Side-chain substitutions in a nanobody against a Roseivivax HPt domain-containing protein

Target, an HPt domain-containing protein from Roseivivax: MIDTKRISELRAELGSECFAEVAALFMADLESALGTIDPARADAVAQFHLVKGLALNLGFRDFAQLCSRIEAKDASAEDINALNRLYSTSKDALVPYLRSGDEGA

Starting nanobody, numbered sequentially along the chain: QVQLQESGGGLVQAGGSLRLSCAASGSISSNDLMGWYRQAPGKQRELVAVILSGNIKYADSVKGRFTISRDNAKNTVYLQMDSLRPEDTAVYYCNAITTSDPGAIYWGQGTQVTVSS

Backbone model:
């Protein structure tokens, strides 16, 4: 689902408060990009590449892998639905790392 | 490999202005996050301002006084600091977070900003 080792390394490097602020910025950009992505546009491959890059900075490994598979073919509306579902699951998995104190492993 | 070099720090009177620059060498994309953090003696490092793809986040304590900007052609990020206060005194660090290796974080060596009352 997510790269928990890399998330923990980022959190340790930035501090938990700064990591949460930076993660919120990446999530806001990713949500905006997902909300406007359109597989029928001529620049669809560039759009998937952008959301992949934003997801990699959040440690969203499975999301980024799905973006790579979509980039390798003609994208469909079902691909967008799959990305949105995987984003939601990835975001839920990140939540424990956005809190100070104990973290689930 | 990325290297970050800060400049523009110094001593300034309260109410004054400084402009910090951070030049990046190596592979930095316009889609990588860049920004400024600061650390005062005995305190934890805190976020000051970060910029990603035209989206900007400021710490509440600097909002309206500090402006971050980015020149992608020069791989340089700037922090314009106006209406400086003694509590802005800190070492200011440039930071970059890249997408080529998730979790790859680069820091500059820091530049001292001292605001006298």
């Amino acid at each position: 689902m997510i790269d928990t080792k890399r998330i923990s390394e980022l959190r340790a490097e930035l501090g938990s408060e700064c990591f949460a602020e930076v993660a919120a910025l990446f999530m806001a950009d990713l949500e905006s990009a997902l909300g406007t992505i359109d597989p029928a546009r001529a620049d669809a491959v560039a759009q998937f590449h952008l959301v992949k890059g934003l997801a990699l900075n959040l440690g969203f490994r499975d999301f980024a892998q799905l973006c790579s598979r979509i980039e390798a073919k003609d994208a469909s509306a079902e691909d967008i639905n799959a990305l949105n579902r995987l984003y939601s699951t990835s975001k839920d998995a990140l939540v424990p790392y956005l809190r100070s104190g104990d973290e689930g492993a | 490999q990325v290297q970050l070099q800060e400049s523009g720090g110094g001593l300034v009177q309260a109410g004054g202005s400084l402009r910090l620059s951070c030049a990046a060498s190596g592979s930095i994309s316009s889609n990588d996050l860049m920004g400024w953090y600061r650390q005062a003696p005995g305190k934890q490092r805190e976020l000051v301002a970060v910029i990603l793809s035209g989206n900007i986040k400021y710490a509440d304590s600097v909002k309206g006084r500090f402006t971050i900007s980015r020149d992608n052609a020069k791989n340089t990020v700037y922090l314009q600091m106006d209406s400086l206060r003694p509590e802005d005194t800190a070492v200011y660090y440039c930071n970059a977070i890249t997408t080529s290796d998730p979790g790859a974080i680069y820091w500059g060596q820091g530049t001292q900003v001292t605001v006298s009352s």

All structures and effects on binding described here are computed predictions, not measurements.

The first mutant changes the nanobody's Leu33 to Ile in CDR1 and Gly103 to Trp in CDR3, and comes out behind the starting design in the prediction. Ile33 stays against the target's Phe26 and adds Asn57, while the tryptophan covers the target's Arg6 and Leu10. However, Asn55 loses its hydrogen bond to the target's Asp29, and Thr99 leaves the target's Gly53. These losses may outweigh the gains, and the starting design remains the running best.

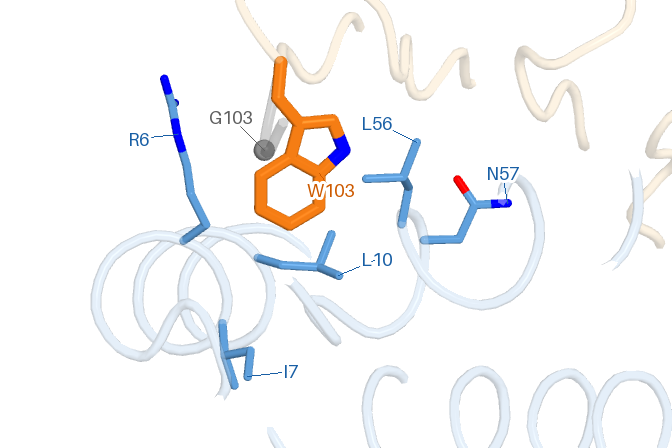
Gly103 to Trp near the target's Arg6 and Leu10, with the old binder laid onto the new pose, the old residue gray, the new one orange and target residues blue. Each close-up shows one of several predicted models, with close polar atoms joined by dashes; the discussion ignores those that don't recur across predictions.

Leu52 to Ile in CDR2, together with Thr99 to Val in CDR3, outperforms the starting design in silico. Leu52 touched the target's Phe26 and Leu54, whereas Ile52 spans Leu25, Phe26 and Asp29. Val99 keeps threonine's contact with the target's Gly53 and adds Leu54, and the binder's Ser53 gains a hydrogen bond to Asp29. Valine has threonine's shape with a methyl in place of the hydroxyl, which plausibly suits this nonpolar patch. Both substitutions enter the running best.

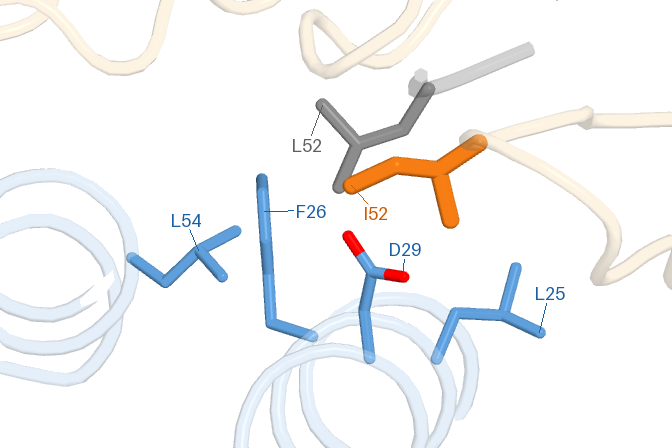
Leu52 to Ile beside the target's Leu25, Phe26, Asp29 and Leu54.

With Leu33 to Ile and Thr98 to Ser, the next mutant falls far behind in the prediction. Residue 33 still touches the target's Phe26, and residue 98 in CDR3 keeps its backbone hydrogen bond to the target's Asn57. The contacts do not explain the drop, and neither change is kept.

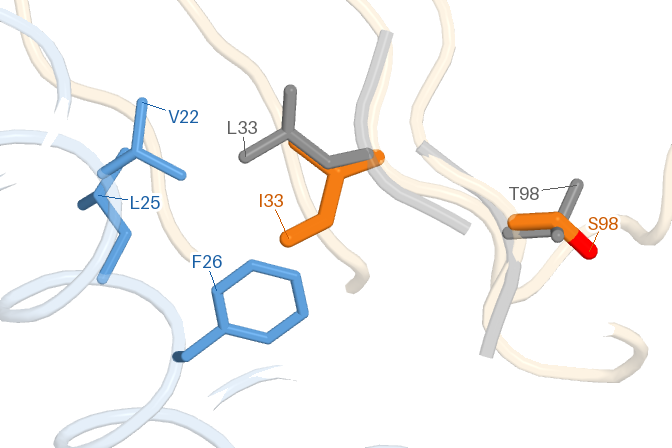
Leu33 to Ile and Thr98 to Ser, with the target's Val22, Leu25 and Phe26.

A mutant carrying Leu33 to Tyr and Asn55 to Asp underperforms by a wide margin in silico. The larger ring reaches the target's Val22 as well as Phe26. In CDR2, however, a neutral amide that only grazed the target's Asp29 becomes a negative charge close to it. Repulsion is a likely contributor, since the binder's Ile52 and Ser53 both lose hold of that aspartate.

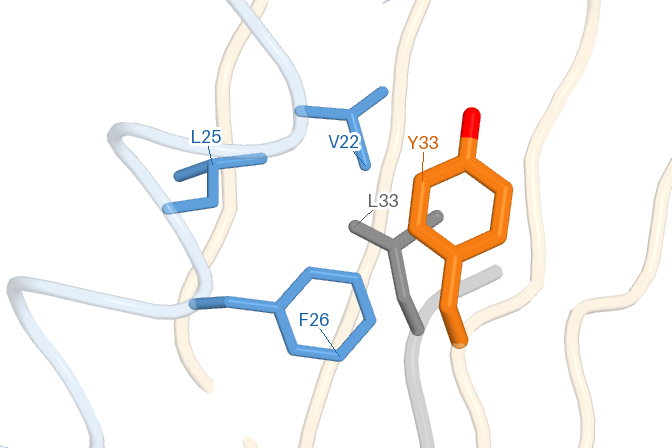
Leu33 to Tyr near the target's Val22, Leu25 and Phe26.

Changing Leu33 to Asn and Val99 to Leu also puts the design behind in the prediction. Both residues keep their target partners, Phe26 for the first and Gly53 and Leu54 for the second, but the binder's Asn31 leaves Leu50 and its Val50 leaves Leu25. An amide may be a poor match for the phenyl ring, or the longer leucine may displace its neighbors.

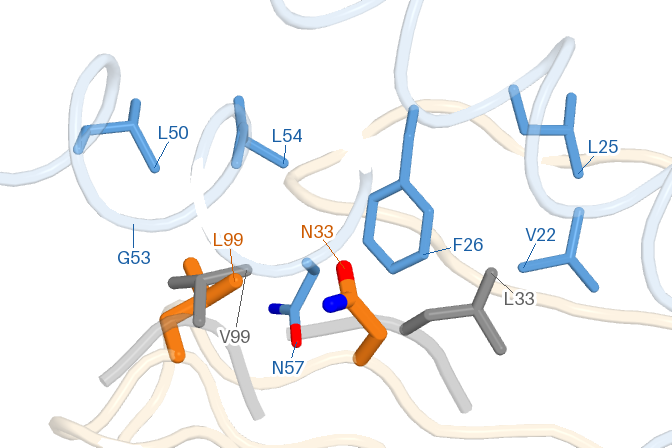
Val99 to Leu and Leu33 to Asn, with the target's Phe26, Leu50, Gly53 and Leu54.

Ile52 to Val with Thr98 to Val heavily underperforms the running best in silico. One carbon shorter, Val52 still meets the target's Leu25 and Phe26 but no longer reaches Asp29. Val98 loses the backbone hydrogen bond to the target's Asn57, perhaps through a shift in the loop. A new backbone bond from Pro102 to the target's Arg6 apparently does not compensate.

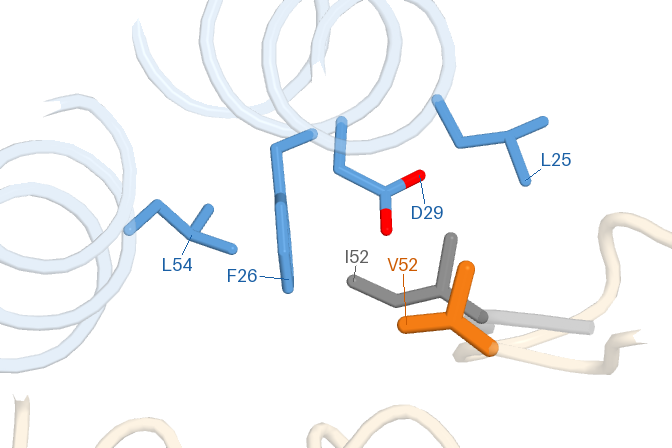
Ile52 to Val beside the target's Leu25, Phe26 and Asp29.

The combination of Leu33 to Arg, Ser53 to Ala and Ile97 to Asp comes out far behind in the prediction. The complex cannot be placed reliably, so its new contacts are unknown. Previously Leu33 lay against the target's Phe26, Ile97 in CDR3 against Leu14 and Phe26, and Ser53 bonded to Asp29. Putting charges on that hydrophobic surface would be expected to cost much, because they must shed water to be buried.

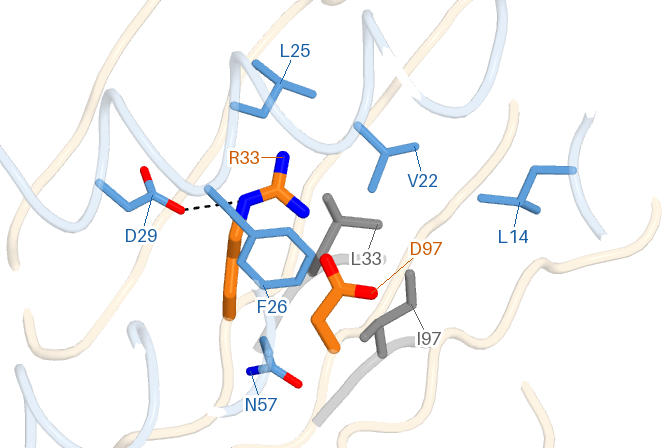
Leu33 to Arg and Ile97 to Asp, with the target's Leu14, Val22 and Phe26.

When Val50 to Ile and Ser53 to Pro are made in CDR2, the mutant underperforms badly in silico. Ile50 adds the target's Val22 to its contact with Leu25, but proline cannot donate serine's hydrogen bond to Asp29. In CDR3, Ile97 comes off the target's Phe26 and Val99 off Leu54. Proline's restricted backbone or the extra bulk at position 50 may change how the nanobody sits.

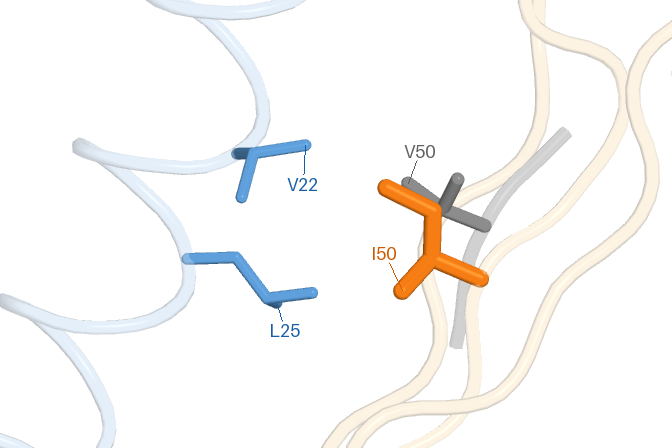
Val50 to Ile beside the target's Val22 and Leu25.

Leu33 to Tyr, now paired with Lys57 to Gly, lands far behind in the prediction. Tyrosine touches the target's Phe26 as leucine did, while glycine removes the chain that lay on the target's Leu25. The binder's Ile52 also loses Leu25 and Asp29, and Ser53 loses its hydrogen bond. The nonpolar stem of lysine may help seat CDR2, although the tyrosine could equally be responsible.

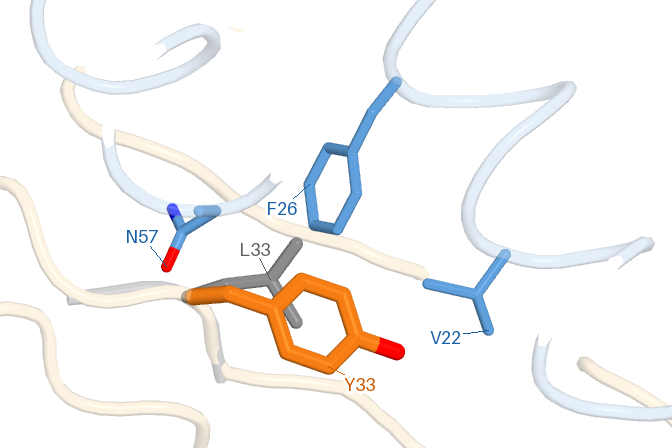
Leu33 to Tyr near the target's Val22, Phe26 and Asn57, with the old binder laid onto the new pose.

Substituting Lys57 to Asn and Ile105 to Thr gives a mutant that underperforms in silico. The binder's new asparagine stays on the target's Leu25 and forms a hydrogen bond to Glu21. In CDR3, Ile105 touched the target's Leu10 and Glu13, but the smaller, more polar threonine retains only Glu13. The lost hydrophobic contact may matter more than the added bond.

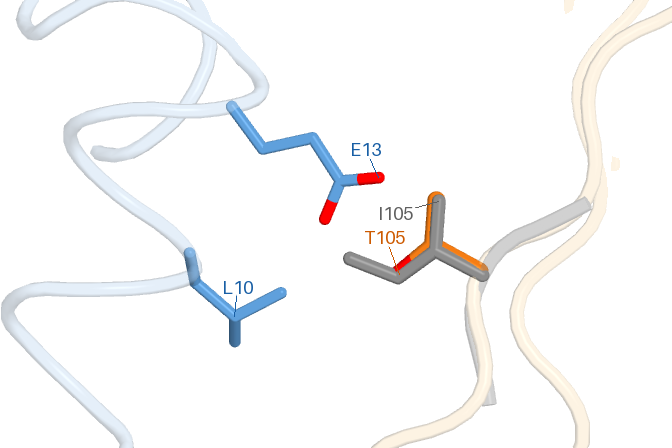
Ile105 to Thr beside the target's Leu10 and Glu13.

The prediction places Val99 to Gln with Ile105 to Val far behind the running best. Glutamine keeps the target's Gly53 but trades Leu54 for the polar Asn57, and Val105 falls short of Leu10. The binder's Ile52 and Ser53 also release Asp29. Both substitutions give up a leucine on the target, suggesting that these positions need nonpolar side chains of suitable reach.

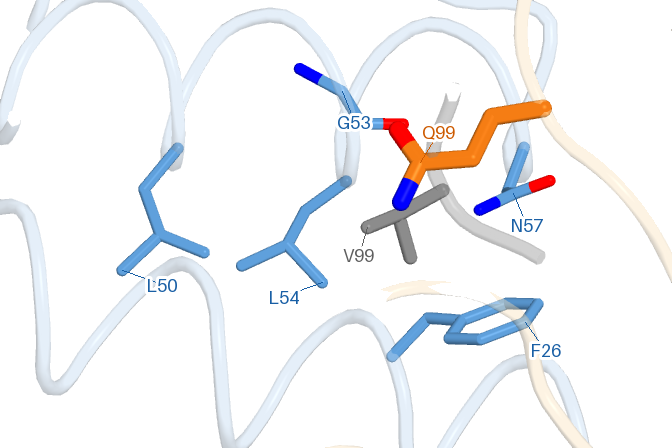
Val99 to Gln among the target's Gly53, Leu54 and Asn57.

Val99 to Lys and Asp101 to Glu, both in CDR3, together underperform sharply in silico. Lysine abandons the target's Gly53 and Leu54, lying instead against Leu56 and making a backbone hydrogen bond to Asn57. Asp101 formed a salt bridge with the target's Lys52, whereas Glu101 finds no lasting partner here. A long, charged residue in valine's place may pull the loop out of position.

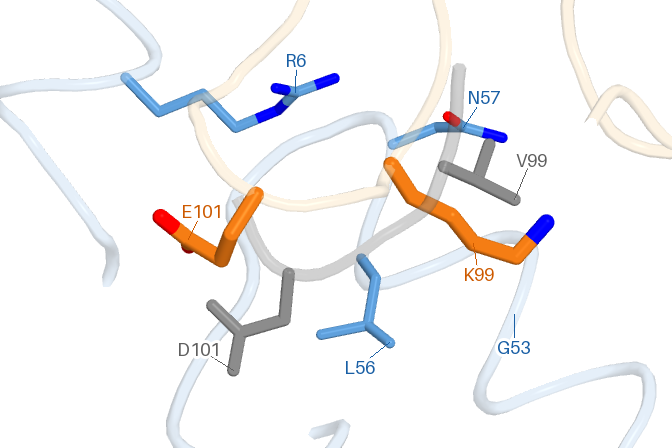
Val99 to Lys and Asp101 to Glu near the target's Gly53, Leu56 and Asn57, with the old binder laid onto the new pose.

With Asn55 to Gln and Gly103 to Leu, the design comes out ahead in the prediction. Where asparagine only brushed the target, the longer glutamine rests on Ala28 and Asp29 without bringing a charge. Leu103 exchanges glycine's backbone hydrogen bond to the target's Arg6 for hydrophobic contact with Leu56. Ile97 also gains the target's Leu10, and Val99 gains Phe26. Closer packing in both loops is the likely benefit, and the pair joins the running best.

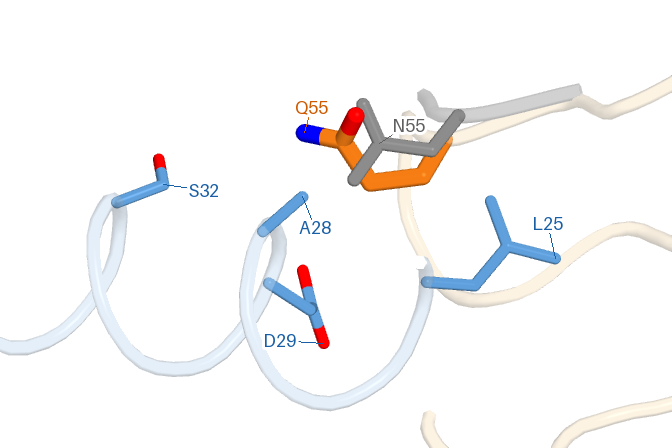
Asn55 to Gln beside the target's Leu25, Ala28, Asp29 and Ser32.

Gln55 to Pro combined with Val99 to Gln falls far behind this running best in the prediction. Proline keeps the target's Asp29 but loses Ala28, and Gln99 moves from Phe26 and Leu54 to Gly53 and Asn57. Thr98 loses its backbone hydrogen bond, while Leu103 shifts from the target's Leu56 to Arg6 and Leu10. As before, a polar residue at 99 appears to draw CDR3 away from its nonpolar partners.

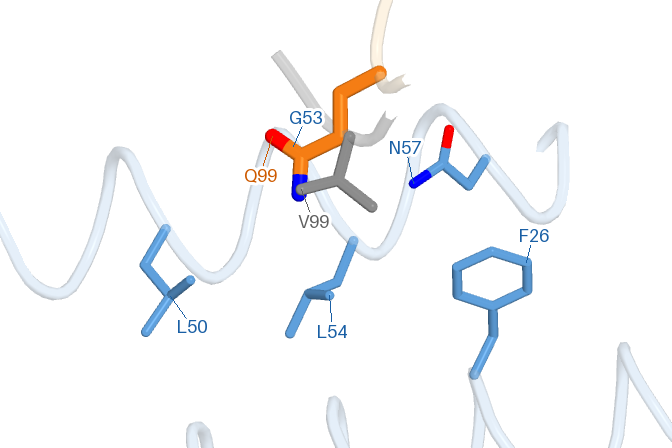
Val99 to Gln with the target's Phe26, Gly53, Leu54 and Asn57.

A mutant with Ser53 to Lys, Ile97 to Leu and Ile105 to Leu strongly underperforms in silico. Despite their opposite charges, the new lysine scarcely meets the target's Asp29, and Ile52 and Gln55 lose that residue too. Both leucines leave the target's Leu10, with Leu97 picking up Asn57 and Leu105 picking up Leu14. A salt bridge appears between the binder's Lys57 and the target's Glu21. Since leucine and isoleucine are isomers, the CDR3 changes suggest that branching matters as well as hydrophobicity.

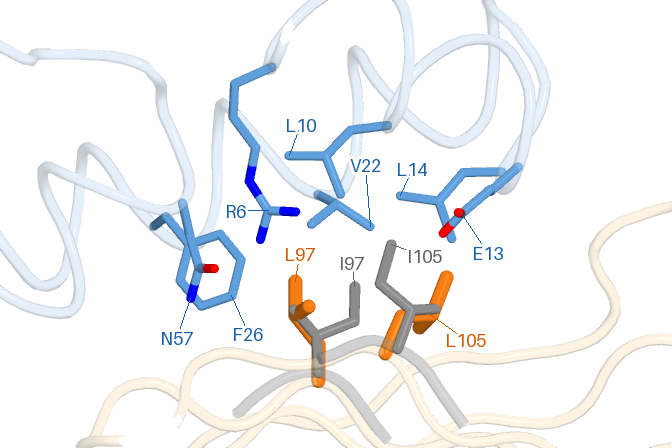
Ile97 to Leu and Ile105 to Leu, with the target's Leu10, Glu13, Leu14 and Phe26.

Ile56 to Leu in CDR2 with Leu103 to Trp comes out far behind in the prediction. Residue 56 loses a marginal contact with the target's Leu25. Tryptophan keeps the target's Leu56, spreads over Arg6, Leu10, Asn57 and Gly59, and makes hydrogen bonds to Arg6 and Leu56. Yet the framework's Tyr37 leaves the target's Leu14, Gln55 leaves Ala28, and Ile97 leaves Leu10. As in the first mutant, the bulky ring may make its contacts at the expense of others.

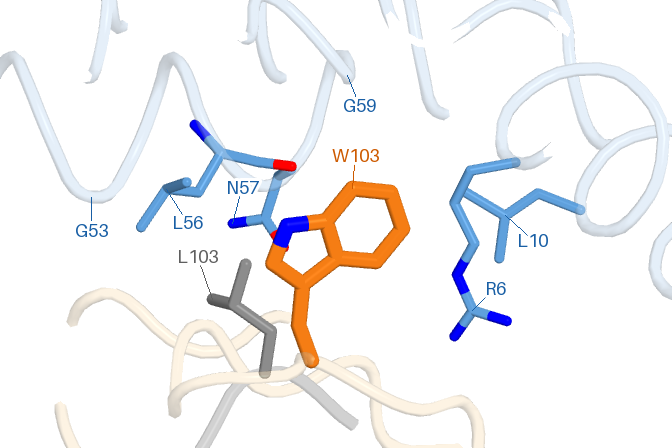
Leu103 to Trp among the target's Arg6, Leu10, Leu56, Asn57 and Gly59.

Asn31 to Ile in CDR1 and Leu103 to Thr together underperform greatly in silico. Asn31 lay against the target's Leu50, but isoleucine merely skims Gly53 and Asn57. Threonine gives up the target's Leu56 for Glu9, and contacts with Leu14 and Asp29 are lost elsewhere. Threonine may be too short and polar to do leucine's job, and greater hydrophobicity at 31 brings no evident gain.

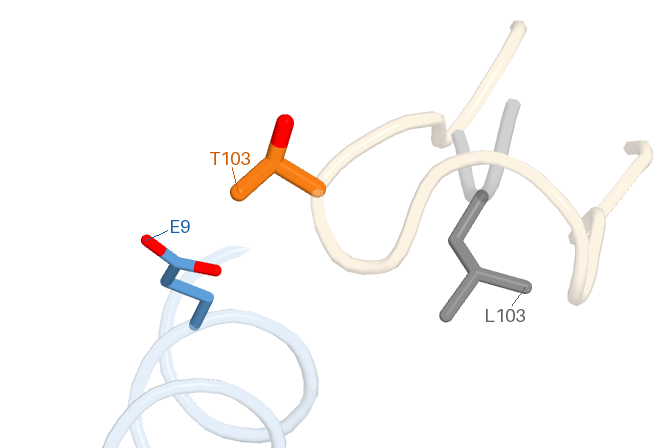
Leu103 to Thr near the target's Glu9, with the old binder laid onto the new pose.

The mutant with Ser53 to Gly, Ser100 to Tyr and Asp101 to Glu comes out far ahead in the prediction. Neither Ser100 nor Asp101 held a steady contact in the running best. Now Tyr100 lies against the target's His49 and Leu50, and Glu101 forms a salt bridge with Lys52 while touching Leu56. Leu103 and Ile105 also gain the target's Arg6. Glycine forfeits the hydrogen bond to Asp29, which is thus dispensable here, and Val99 leaves Phe26. The new CDR3 contacts probably drive the gain, though Glu101 found no partner alongside Lys99 and seems to depend on its neighbors. All three substitutions are carried forward.

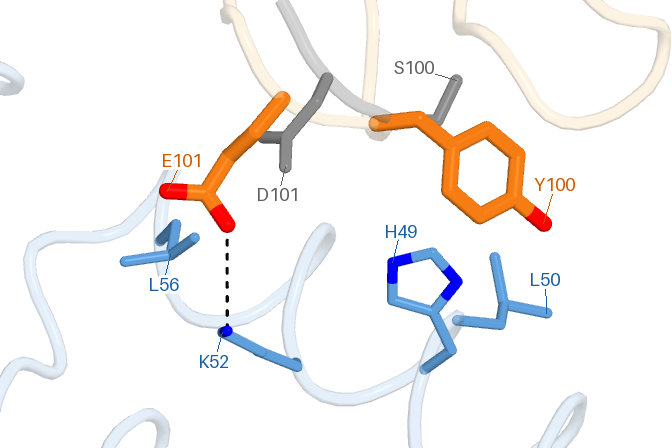
Asp101 to Glu and Ser100 to Tyr beside the target's His49, Leu50, Lys52 and Leu56.

Leu33 to Phe, Gly54 to Gln and Asn95 to Arg leave the design far behind in the prediction. Phe33 adds the target's Val22 to Phe26, but Gln54 loses glycine's faint contact with Asp29, and Arg95 only grazes Glu13 where asparagine grazed Leu14. Meanwhile Ile97, Val99 and Ile105 lose the target's Leu10, Gly53 and Arg6, respectively. The added bulk may unseat CDR3, and the running best is unchanged.

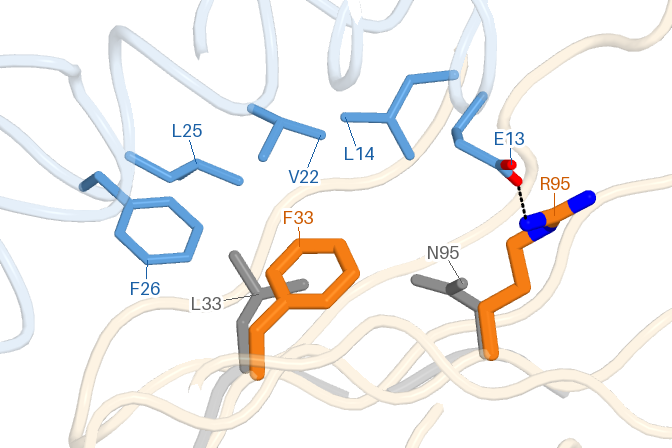
Leu33 to Phe and Asn95 to Arg, with the target's Glu13, Leu14, Val22 and Phe26.

The best design overall carries Leu52 to Ile, Ser53 to Gly, Asn55 to Gln, Thr99 to Val, Ser100 to Tyr, Asp101 to Glu and Gly103 to Leu. It far outperforms the starting nanobody in silico, and its interface is modelled with confidence.

Its sequence is: QVQLQESGGGLVQAGGSLRLSCAASGSISSNDLMGWYRQAPGKQRELVAVIIGGQIKYADSVKGRFTISRDNAKNTVYLQMDSLRPEDTAVYYCNAITVYEPLAIYWGQGTQVTVSS

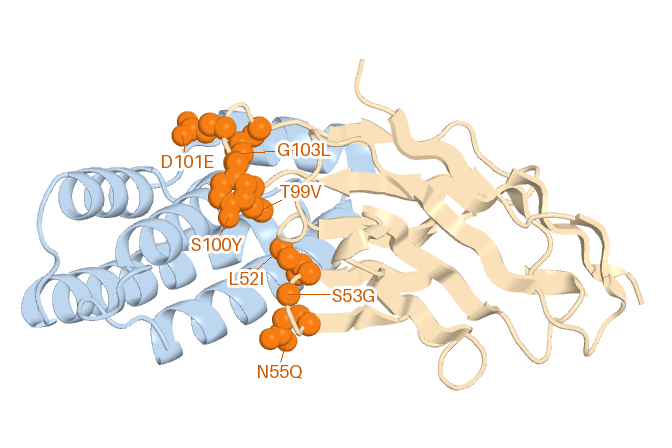
The whole final complex, with the target pale blue, the binder pale orange and side chains that differ from the start as orange spheres.

Because substitutions always came in groups, individual preferences are inferences. The predictions favor closely fitted aliphatic side chains on the target's hydrophobic helical surface: Leu33, Ile52 and Ile97 around Phe26, Val50 and Ile52 on Leu25, Ile97 and Ile105 on Leu10, and a compact Val99 against Gly53. Every mutant that replaces Leu33, Ile97 or Ile105 comes out behind. The framework contributes Tyr37 and Trp107 on the target's Leu14, with Trp107 also bonding to Glu13.

Around this core, the predictions favor an aromatic residue at 100 for the target's His49 and Leu50, glutamate at 101 for Lys52, and leucine at 103 for Arg6 and Leu56. They also favor neutral glutamine at 55 beside the target's Asp29, lysine at 57 along Leu25, and threonine at 98 with its backbone bonded to the target's Asn57. They disfavor charges in the hydrophobic core, an acid facing Asp29, long polar residues at 99, proline at 53 or 55, and large rings at 33 or 103, whose added contacts tend to come with losses elsewhere.